# Editing a minibinder against an Acinetobacter DUF1877 domain-containing protein

Target, the DUF1877 domain-containing protein: MDAFLFSIAPNDLENLMLDAYSMEDIEHAPNLQQQIDLGKLWPVLDQVLSQHSSASLSLHDLIYAEYPISEHPKLKPVARYNPAVHVMELTQALEQISTEDLQKYCRQHRPTSDVAQLLGDNTAELDQAELTLLLTQLKSFYRNAMQQNHAVISLIAENLRPKRLI

Starting binder: SNAERSEQLLAYLPEKLDEFVEEGDFRNAVRLLRDAARHVRRYGLDDARQPLIDLVRRIEAEVPDHPEYREQLEEIKEILRQ

Folding the sequences together gives this model.
């Protein structure tokens, strides 16, 4: 199961939502500004972030996002977005989560059954250094998106093949 | 808290809207206002409602007088009335 995040200007997202009919249309969209490959350990990072949610703000949205891009049944669960105003809220909360918080959580907790299922054979390959790098990369990605007033697109599916951004 | 989220939103929006208006990017300015209005309604950010209405009216005075922008700005005001 692959997971990618992209940043995009709000008007370009609106055009993409009107034109997209497949995962390829989204993962190959011409106006994507940033891209991050969340790798194999994104389910563990999502578990950690979700535990830092407040009653009013779900940090599960950092990886899974808030709204579907399309109502097509095959796209609706796997292609989602955060509007720029939500990106701002999520980014400010994300900045409060330290690499020490991540490491402490990982020492005290195991992957949930749902997370272990997403990891599959990768469960034995958990690496705190890789998770710490991923958190650092996620912070940089969201900080840049907030600064540019960009939305964030989330794609979570098997065999994603996004174009390389230069 | 919803009061804290309202405060964060109201600190963020004016600077970004002014940047868009200064650049002549009125489509993104109007889109940002629409996204903010939907956000206020979705999460019940009641402390942000009237300040956001005031901000919409302020930006309306700076946007070119085109039917498309006028229609969209009225839609945004309607979202905030609900």
């Amino acid at each position: 199961m692959d997971a990618f995040l992209f940043s995009i200007a709000p008007n370009d997202l609106e055009n993409l939502m009107l034109d997209a009919y497949s995962m390829e249309d989204i993962e190959h969209a011409p106006n994507l500004q940033q891209q991050i490959d969340l790798g194999k350990l994104w389910p563990v990072l999502d578990q950690v972030l979700s535990q830092h949610s407040s009653a009013s703000l779900s940090l599960h949205d950092l990886i899974y996002a808030e709204y579907p891009i399309s109502e097509h049944p095959k796209l609706k669960p796997v292609a989602r977005y955060n509007p720029a105003v939500h990106v701002m809220e999520l980014t400010q909360a994300l900045e409060q989560i330290s690499t020490e918080d991540l490491q402490k959580y990982c020492r005290q907790h195991r992957p949930t059954s749902d997370v272990a299922q997403l990891l599959g054979d990768n469960t034995a390959e958990l690496d705190q250094a890789e998770l710490t790098l991923l958190l650092t990369q996620l912070k940089s990605f969201y900080r840049n998106a907030m600064q540019q007033n960009h939305a964030v697109i989330s794609l979570i599916a098997e065999n994603l093949r996004p174009k390389r951004l230069i | 808290s919803n009061a804290e989220r309202s405060e964060q939103l109201l600190a963020y929006l004016p600077e970004k809207l002014d940047e868009f208006v200064e650049e002549g990017d009125f489509r993104n300015a109007v889109r940002l206002l629409r996204d903010a209005a939907r956000h206020v309604r979705r999460y019940g950010l009641d402390d942000a409602r009237q300040p956001l209405i005031d901000l919409v009216r302020r930006i309306e005075a700076e946007v070119p007088d085109h039917p498309e922008y006028r229609e969209q700005l009225e839609e945004i005001k309607e979202i905030l009335r609900q």

Every structure here, and every gain or loss in binding, is a computational estimate rather than a measurement.

## Lys16 to Phe and Arg27 to Glu

Lys16, on the binder's first helix, hydrogen bonds to the backbone of target Gln147, while Arg27, on the second, only grazes target Asn11. In the predictions, editing them to Phe and Glu seems to help binding, and this becomes the working design.

Phe16 lies against target Gln147, Gln148 and Asn149, Glu27 makes no lasting contact, and binder Tyr12 loses its hydrogen bond to the target's Met146 backbone. A broad ring may suit this helix end better than a flexible lysine, but the comparison cannot separate the edits.

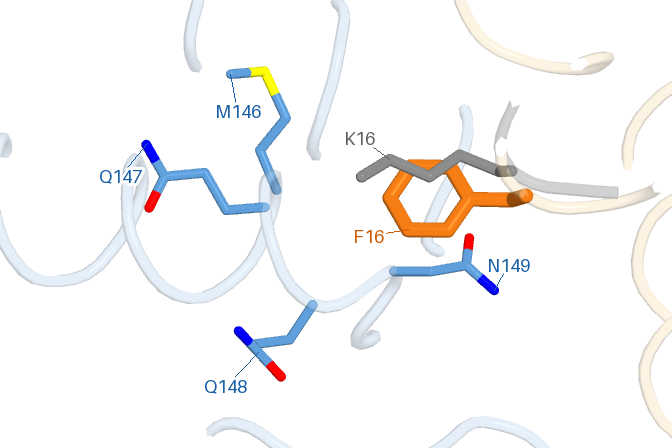
Lys16 to Phe beside target Met146 through Asn149, with the old side chain gray, the new one orange and target residues blue. The close-ups each come from a single predicted structure, whose polar contacts are dashed; the discussion ignores those that don't recur across predictions.

## Asp35 to Met

Binder Asp35, on the second helix, sits at the edge of contact with target Val85. What methionine does to predicted binding is weaken it sharply, so Asp35 stays.

The binder shifts, Met35 meets target Glu130, and binder Phe16 and Phe20 lose packing around target Gln147 through Asn149. A longer, hydrophobic side chain may not fit the original arrangement.

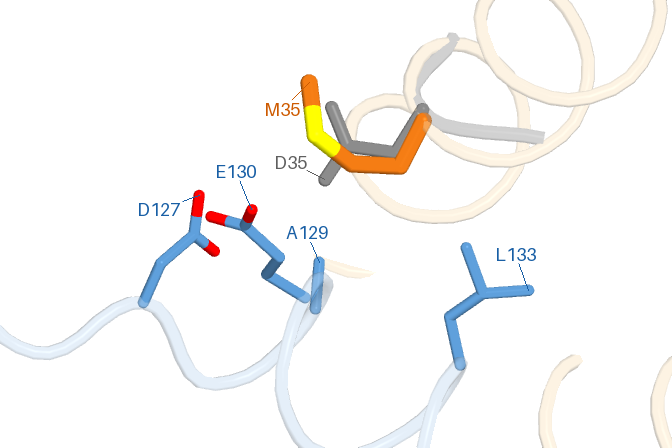
Asp35 to Met near target Asp127, Ala129, Glu130 and Leu133, with the old binder overlaid on the new pose.

## His39 to Gln and Arg42 to His

On the binder's second helix, His39 rests against target Val85, His86 and Glu89, hydrogen bonding to the last. Arg42 lies along target Glu66 and Tyr67 and forms a salt bridge with Glu66. Due to these edits, the predicted interaction is badly undermined, and neither is kept.

No reliable placement of the binder emerges. Glutamine lacks the flat ring, and histidine lacks arginine's reach and dependable charge, so either edit could be responsible.

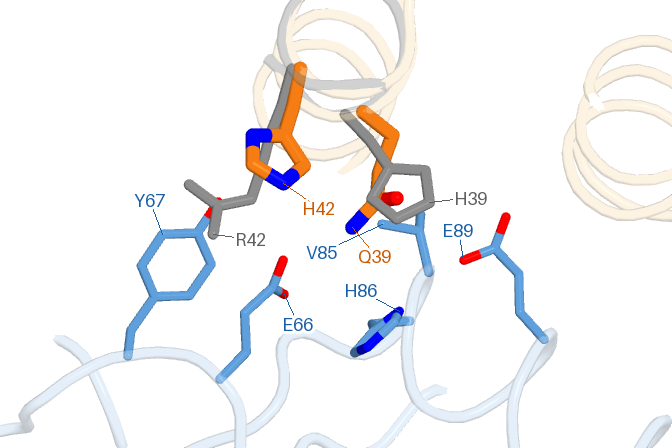
His39 to Gln and Arg42 to His, overlaid on the earlier pose, with target Glu66, Tyr67, Val85, His86 and Glu89.

## Tyr12 to Arg

Tyr12, on the binder's first helix, leans on target Met88 and hydrogen bonds to target Asn149. Arginine here greatly weakens modelled binding to the target and is dropped.

Arg12 reaches target Met88 and Met146 but forms no bond to Asn149, and binder Gln8 and Leu9 come away from Met88. A charged group probably suits this methionine surface poorly.

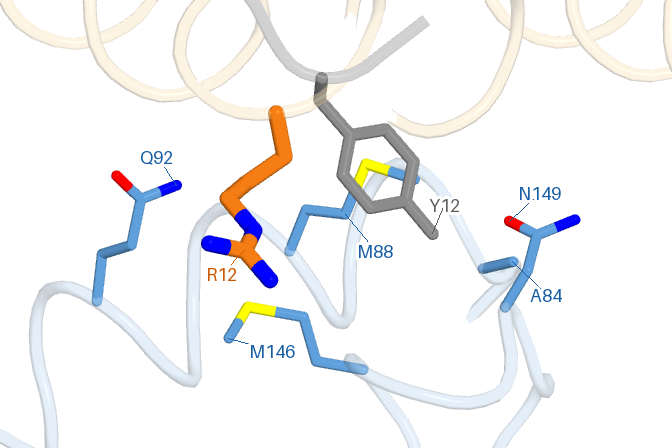
Tyr12 to Arg among target Ala84, Met88, Gln92, Met146 and Asn149.

## Tyr12 to Ser

Serine replaces the ring that spans target Met88 and Asn149 with a short side chain that still carries a hydroxyl. By prediction, this variant probably binds much less strongly, and Tyr12 remains.

The complex has no trustworthy pose. Serine is presumably too small to cover Met88 or bring its hydroxyl to Asn149.

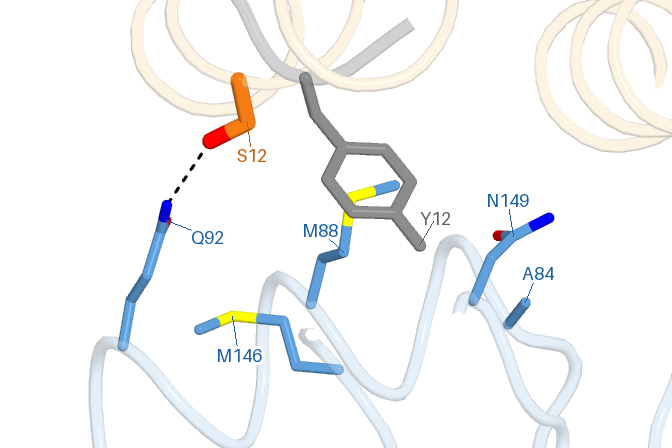
Tyr12 to Ser with target Ala84, Met88, Gln92, Met146 and Asn149.

## Phe20 to Glu

Phe20, on the binder's first helix, rests on Asn149 in a target loop. In this binder, glutamate there reduces predicted binding, so the working design is unchanged.

Glu20 scarcely reaches Asn149, and binder Gln8, Leu9 and Phe16 each lose some packing. The ring may help seat the helix in a way that a charged side chain cannot.

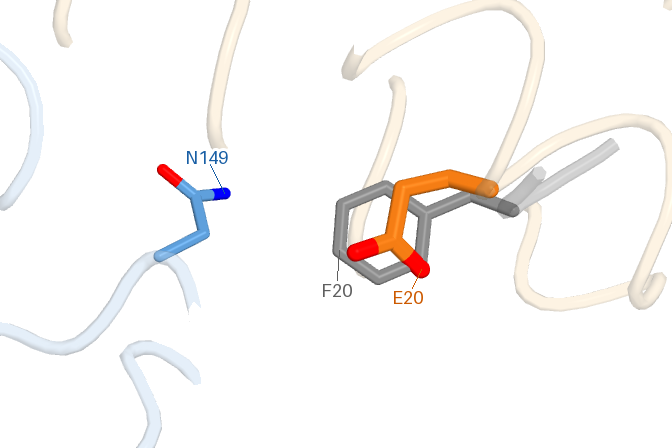
Phe20 to Glu beside target Asn149.

## Gln8 to Phe

Binder Gln8, on the first helix, contacts target Met88 and Gln92 and hydrogen bonds to the latter. In the model, phenylalanine seems to hurt binding considerably, and it is set aside.

Phe8 only brushes Met88, and binder Phe20 leaves target Asn149. The site appears to favor a flexible polar side chain, since the ring gives up the hydrogen bond without gaining useful packing.

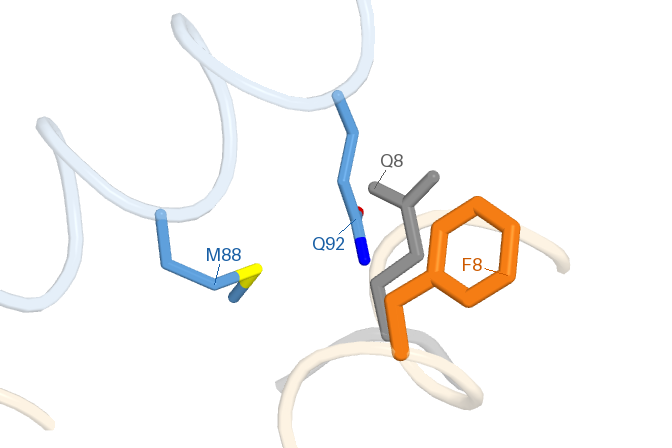
Gln8 to Phe with target Met88 and Gln92.

## Leu13 to Lys and Phe16 to Leu

On the binder's first helix, Leu13 lightly touches target Val85, and Phe16 covers target Gln147 through Asn149. What this pair does to computed binding is weaken it severely, so both residues stay as they are.

The binder's position becomes uncertain. A charge near Val85 or the loss of the ring could explain this, but the effects are not separable.

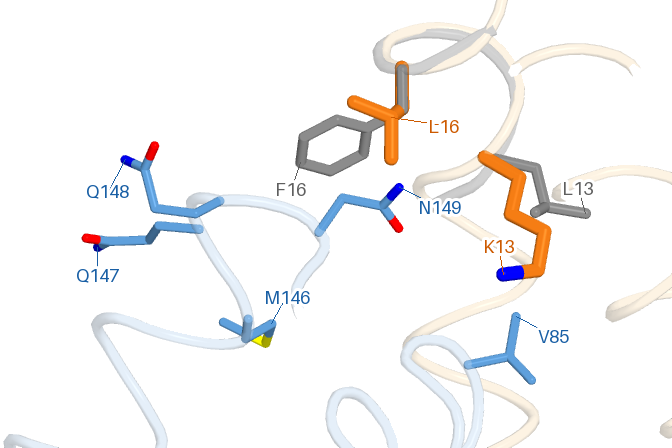
Leu13 to Lys and Phe16 to Leu, overlaid on the earlier pose, with target Val85 and Met146 through Asn149.

## Leu45 to His

Leu45, in a binder loop, makes marginal contact with target Glu89. Due to the histidine, the modelled interaction is heavily undermined, and Leu45 is retained.

His45 hydrogen bonds to Glu89 and binder Tyr43 gains contact with target His86, while binder Gln8 slips off target Met88. These contacts do not explain so large a loss.

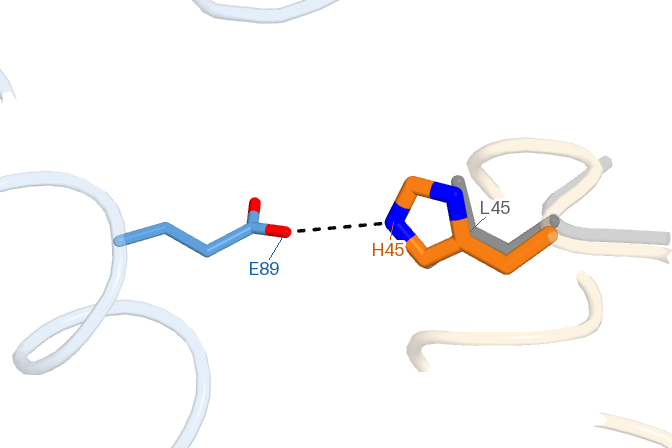
Leu45 to His beside target Glu89.

## Tyr12 to Phe

Phenylalanine keeps the ring that binder Tyr12 sets on target Met88 and removes the hydroxyl that bonds to target Asn149. The edit weakens predicted binding to the target and is not adopted.

Phe12 contacts target Val85 and Met88, while binder Gln8 and Phe16 lose some packing. The cost is smaller than with arginine or serine, suggesting that ring and hydroxyl both contribute.

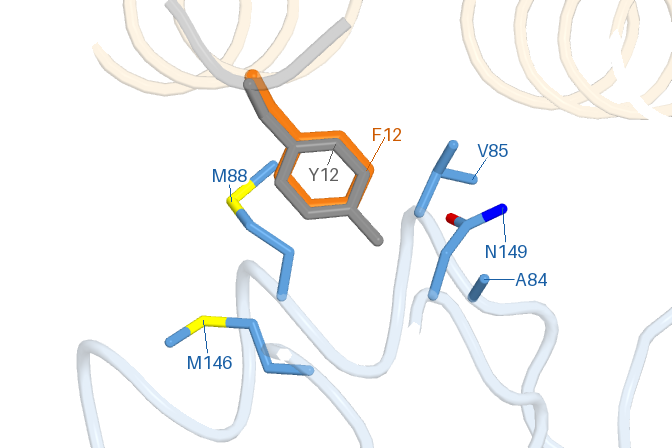
Tyr12 to Phe among target Ala84, Val85, Met88, Met146 and Asn149.

## Tyr43 to His

Tyr43, on the binder's second helix, lies against and hydrogen bonds to Glu66 on a target strand. According to the model, the histidine variant probably binds more strongly, and it becomes the working design.

His43 keeps the hydrogen bond without the packing. Binder Arg42 also stops packing against Glu66, though its salt bridge survives, and binder Phe20 loosens from target Asn149. A compact donor may suit the carboxylate better, but the contacts alone do not account for the gain.

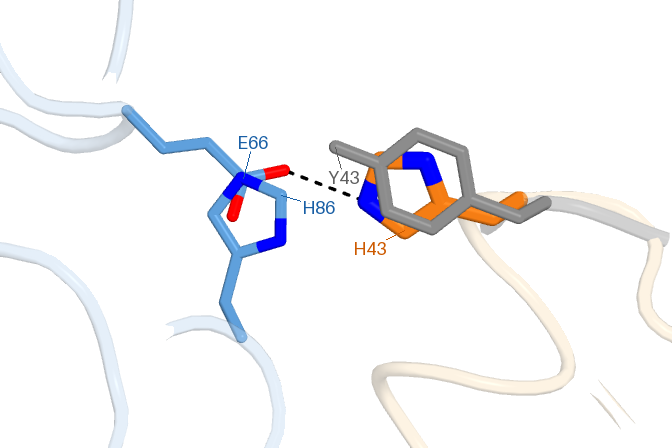
Tyr43 to His with target Glu66 and His86.

## Glu27 to Arg

Binder Glu27 has no stable contact with the target, and this edit restores the starting residue. In this binder, arginine reduces expected binding, so Glu27 stays.

Arg27 meets target Asn11 and binder Asn28 gains a hydrogen bond to it, while binder Phe16 loses target Gln148. The comparison supports a contribution from Glu27 itself, perhaps an indirect one through overall charge or helix placement.

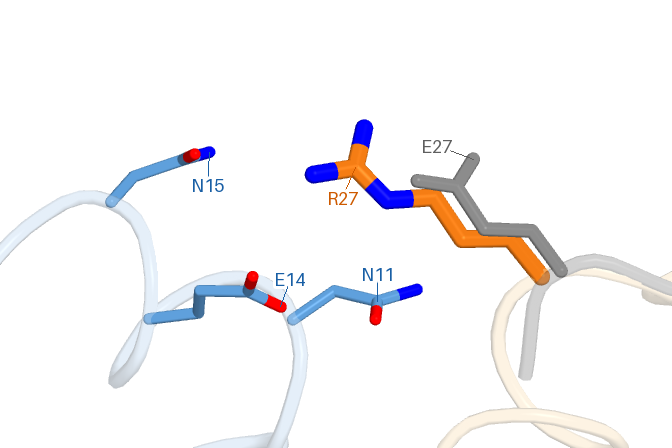
Glu27 to Arg near target Asn11, Glu14 and Asn15.

## Glu27 to Arg and Glu60 to Gln

Neither Glu27 nor Glu60, on the binder's third helix, consistently touches the target. Computationally, editing both seems to hurt binding a great deal, and the glutamates are kept.

Neither new residue holds a contact, while binder Phe16 loses target Gln148 and binder Arg31 loses target Asn11. The drop exceeds that with Arg27 alone, implicating Gln60 in this combination, though no direct contact explains why.

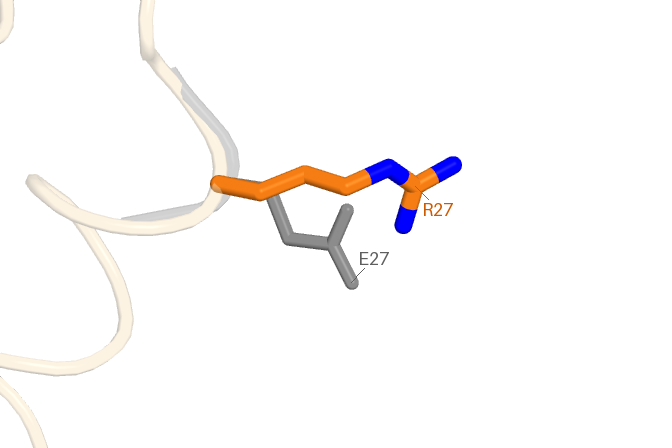
Glu27 to Arg, with no target residue close enough to be drawn.

## Leu9 to Phe and Phe20 to Trp

On the binder's first helix, Leu9 nestles against target Val85 and Met88, and Phe20 now only skims target Asn149. What enlarging both does to predicted binding is weaken it markedly, and the pair is discarded.

Phe9 contacts Val85 and target Glu89, and Trp20 rests on Asn149. Binder Tyr12 and Phe16 find new packing, but Tyr12 loses its hydrogen bond and binder Gln8 loses packing on target Met88 and Gln92. Extra bulk at either position may displace the helix.

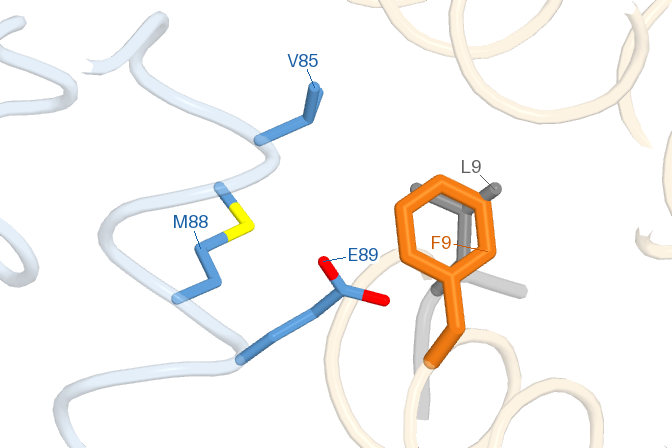
Leu9 to Phe with target Val85, Met88 and Glu89.

## Arg31 to Gln and Arg42 to Leu

Binder Arg31, on the second helix, lies against target Pro10 and Asn11 and forms a salt bridge with target Glu14. Binder Arg42 pairs with target Glu66 and both contacts and hydrogen bonds to target Tyr67. Due to these edits, the computed interaction is deeply undermined, so the arginines remain.

Gln31 touches Pro10, Asn11 and Glu14, and Leu42 touches Tyr67, but neither can form a salt bridge. Lost charge pairing is the likely cause, although each edit's share is unknown.

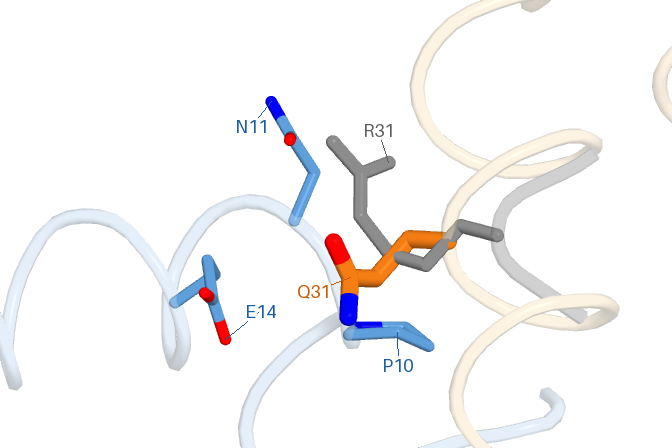
Arg31 to Gln with target Pro10, Asn11 and Glu14.

## Tyr12 to Met and Asn28 to Leu

Binder Tyr12 links target Met88 and Asn149, while Asn28, on the second helix, just reaches target Asn11. Together the edits weaken modelled binding to the target, and neither is carried forward.

Met12 contacts target Met88 and Gln92 with no bond to Asn149, Leu28 stays peripheral, and binder Gln8 and Leu9 leave Met88. As with Phe12, hydrophobic packing may only partly replace tyrosine, though Leu28 could also contribute.

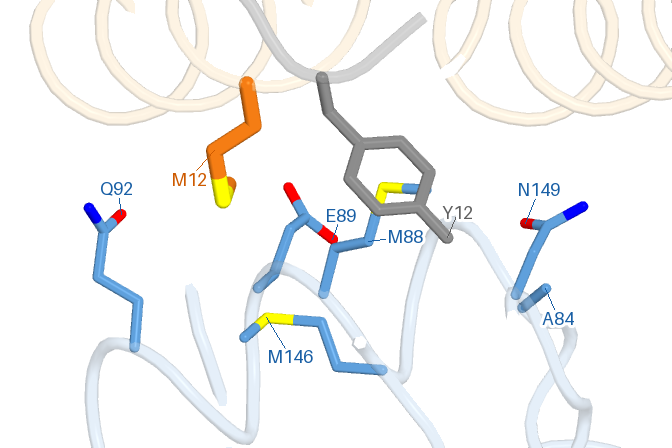
Tyr12 to Met among target Ala84, Met88, Glu89, Gln92, Met146 and Asn149.

## The resulting design

The best design carries Lys16 to Phe, Arg27 to Glu and Tyr43 to His. It has a confidently modelled interface and is predicted to bind better than the starting binder.

Final binder: SNAERSEQLLAYLPEFLDEFVEEGDFENAVRLLRDAARHVRRHGLDDARQPLIDLVRRIEAEVPDHPEYREQLEEIKEILRQ

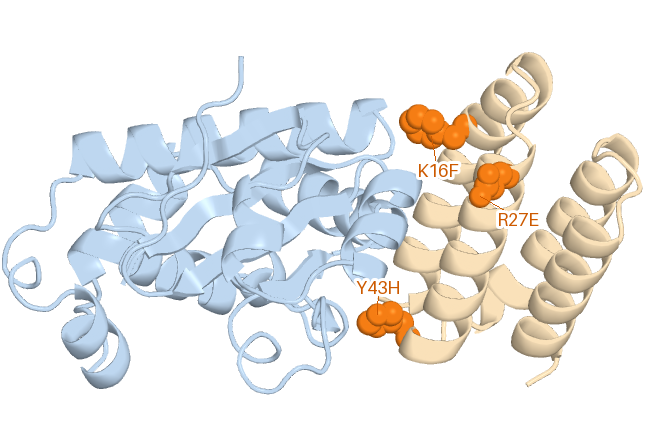
The final complex, with the target pale blue, the binder pale orange and side chains that differ from the start as orange spheres.

## What this target wants

On the binder's first helix, the predictions favor Tyr12, whose ring covers target Met88 and whose hydroxyl reaches target Asn149, and polar Gln8 against target Gln92. They also favor keeping Phe20 over an acidic replacement. Leu9 on target Val85 and Met88, and Phe16 along target Gln147 through Asn149, supply further packing, though neither is edited alone. Binder Arg5, never varied, contacts target Ser56 and Glu89.

On the second helix, the predictions favor positive charges and hydrogen bond donors facing the target's glutamates: binder Arg31 at Glu14, His39 at Glu89, and Arg42 and His43 at Glu66. Only His43 is supported by a single edit.

The predictions argue against a small or charged residue at binder position 12, a phenylalanine at 8, and added bulk at 9 and 20 together. They also favor retaining binder Glu27, Asp35, Leu45 and probably Glu60, which have little or no target contact, since edits there can add a contact and still lower predicted binding.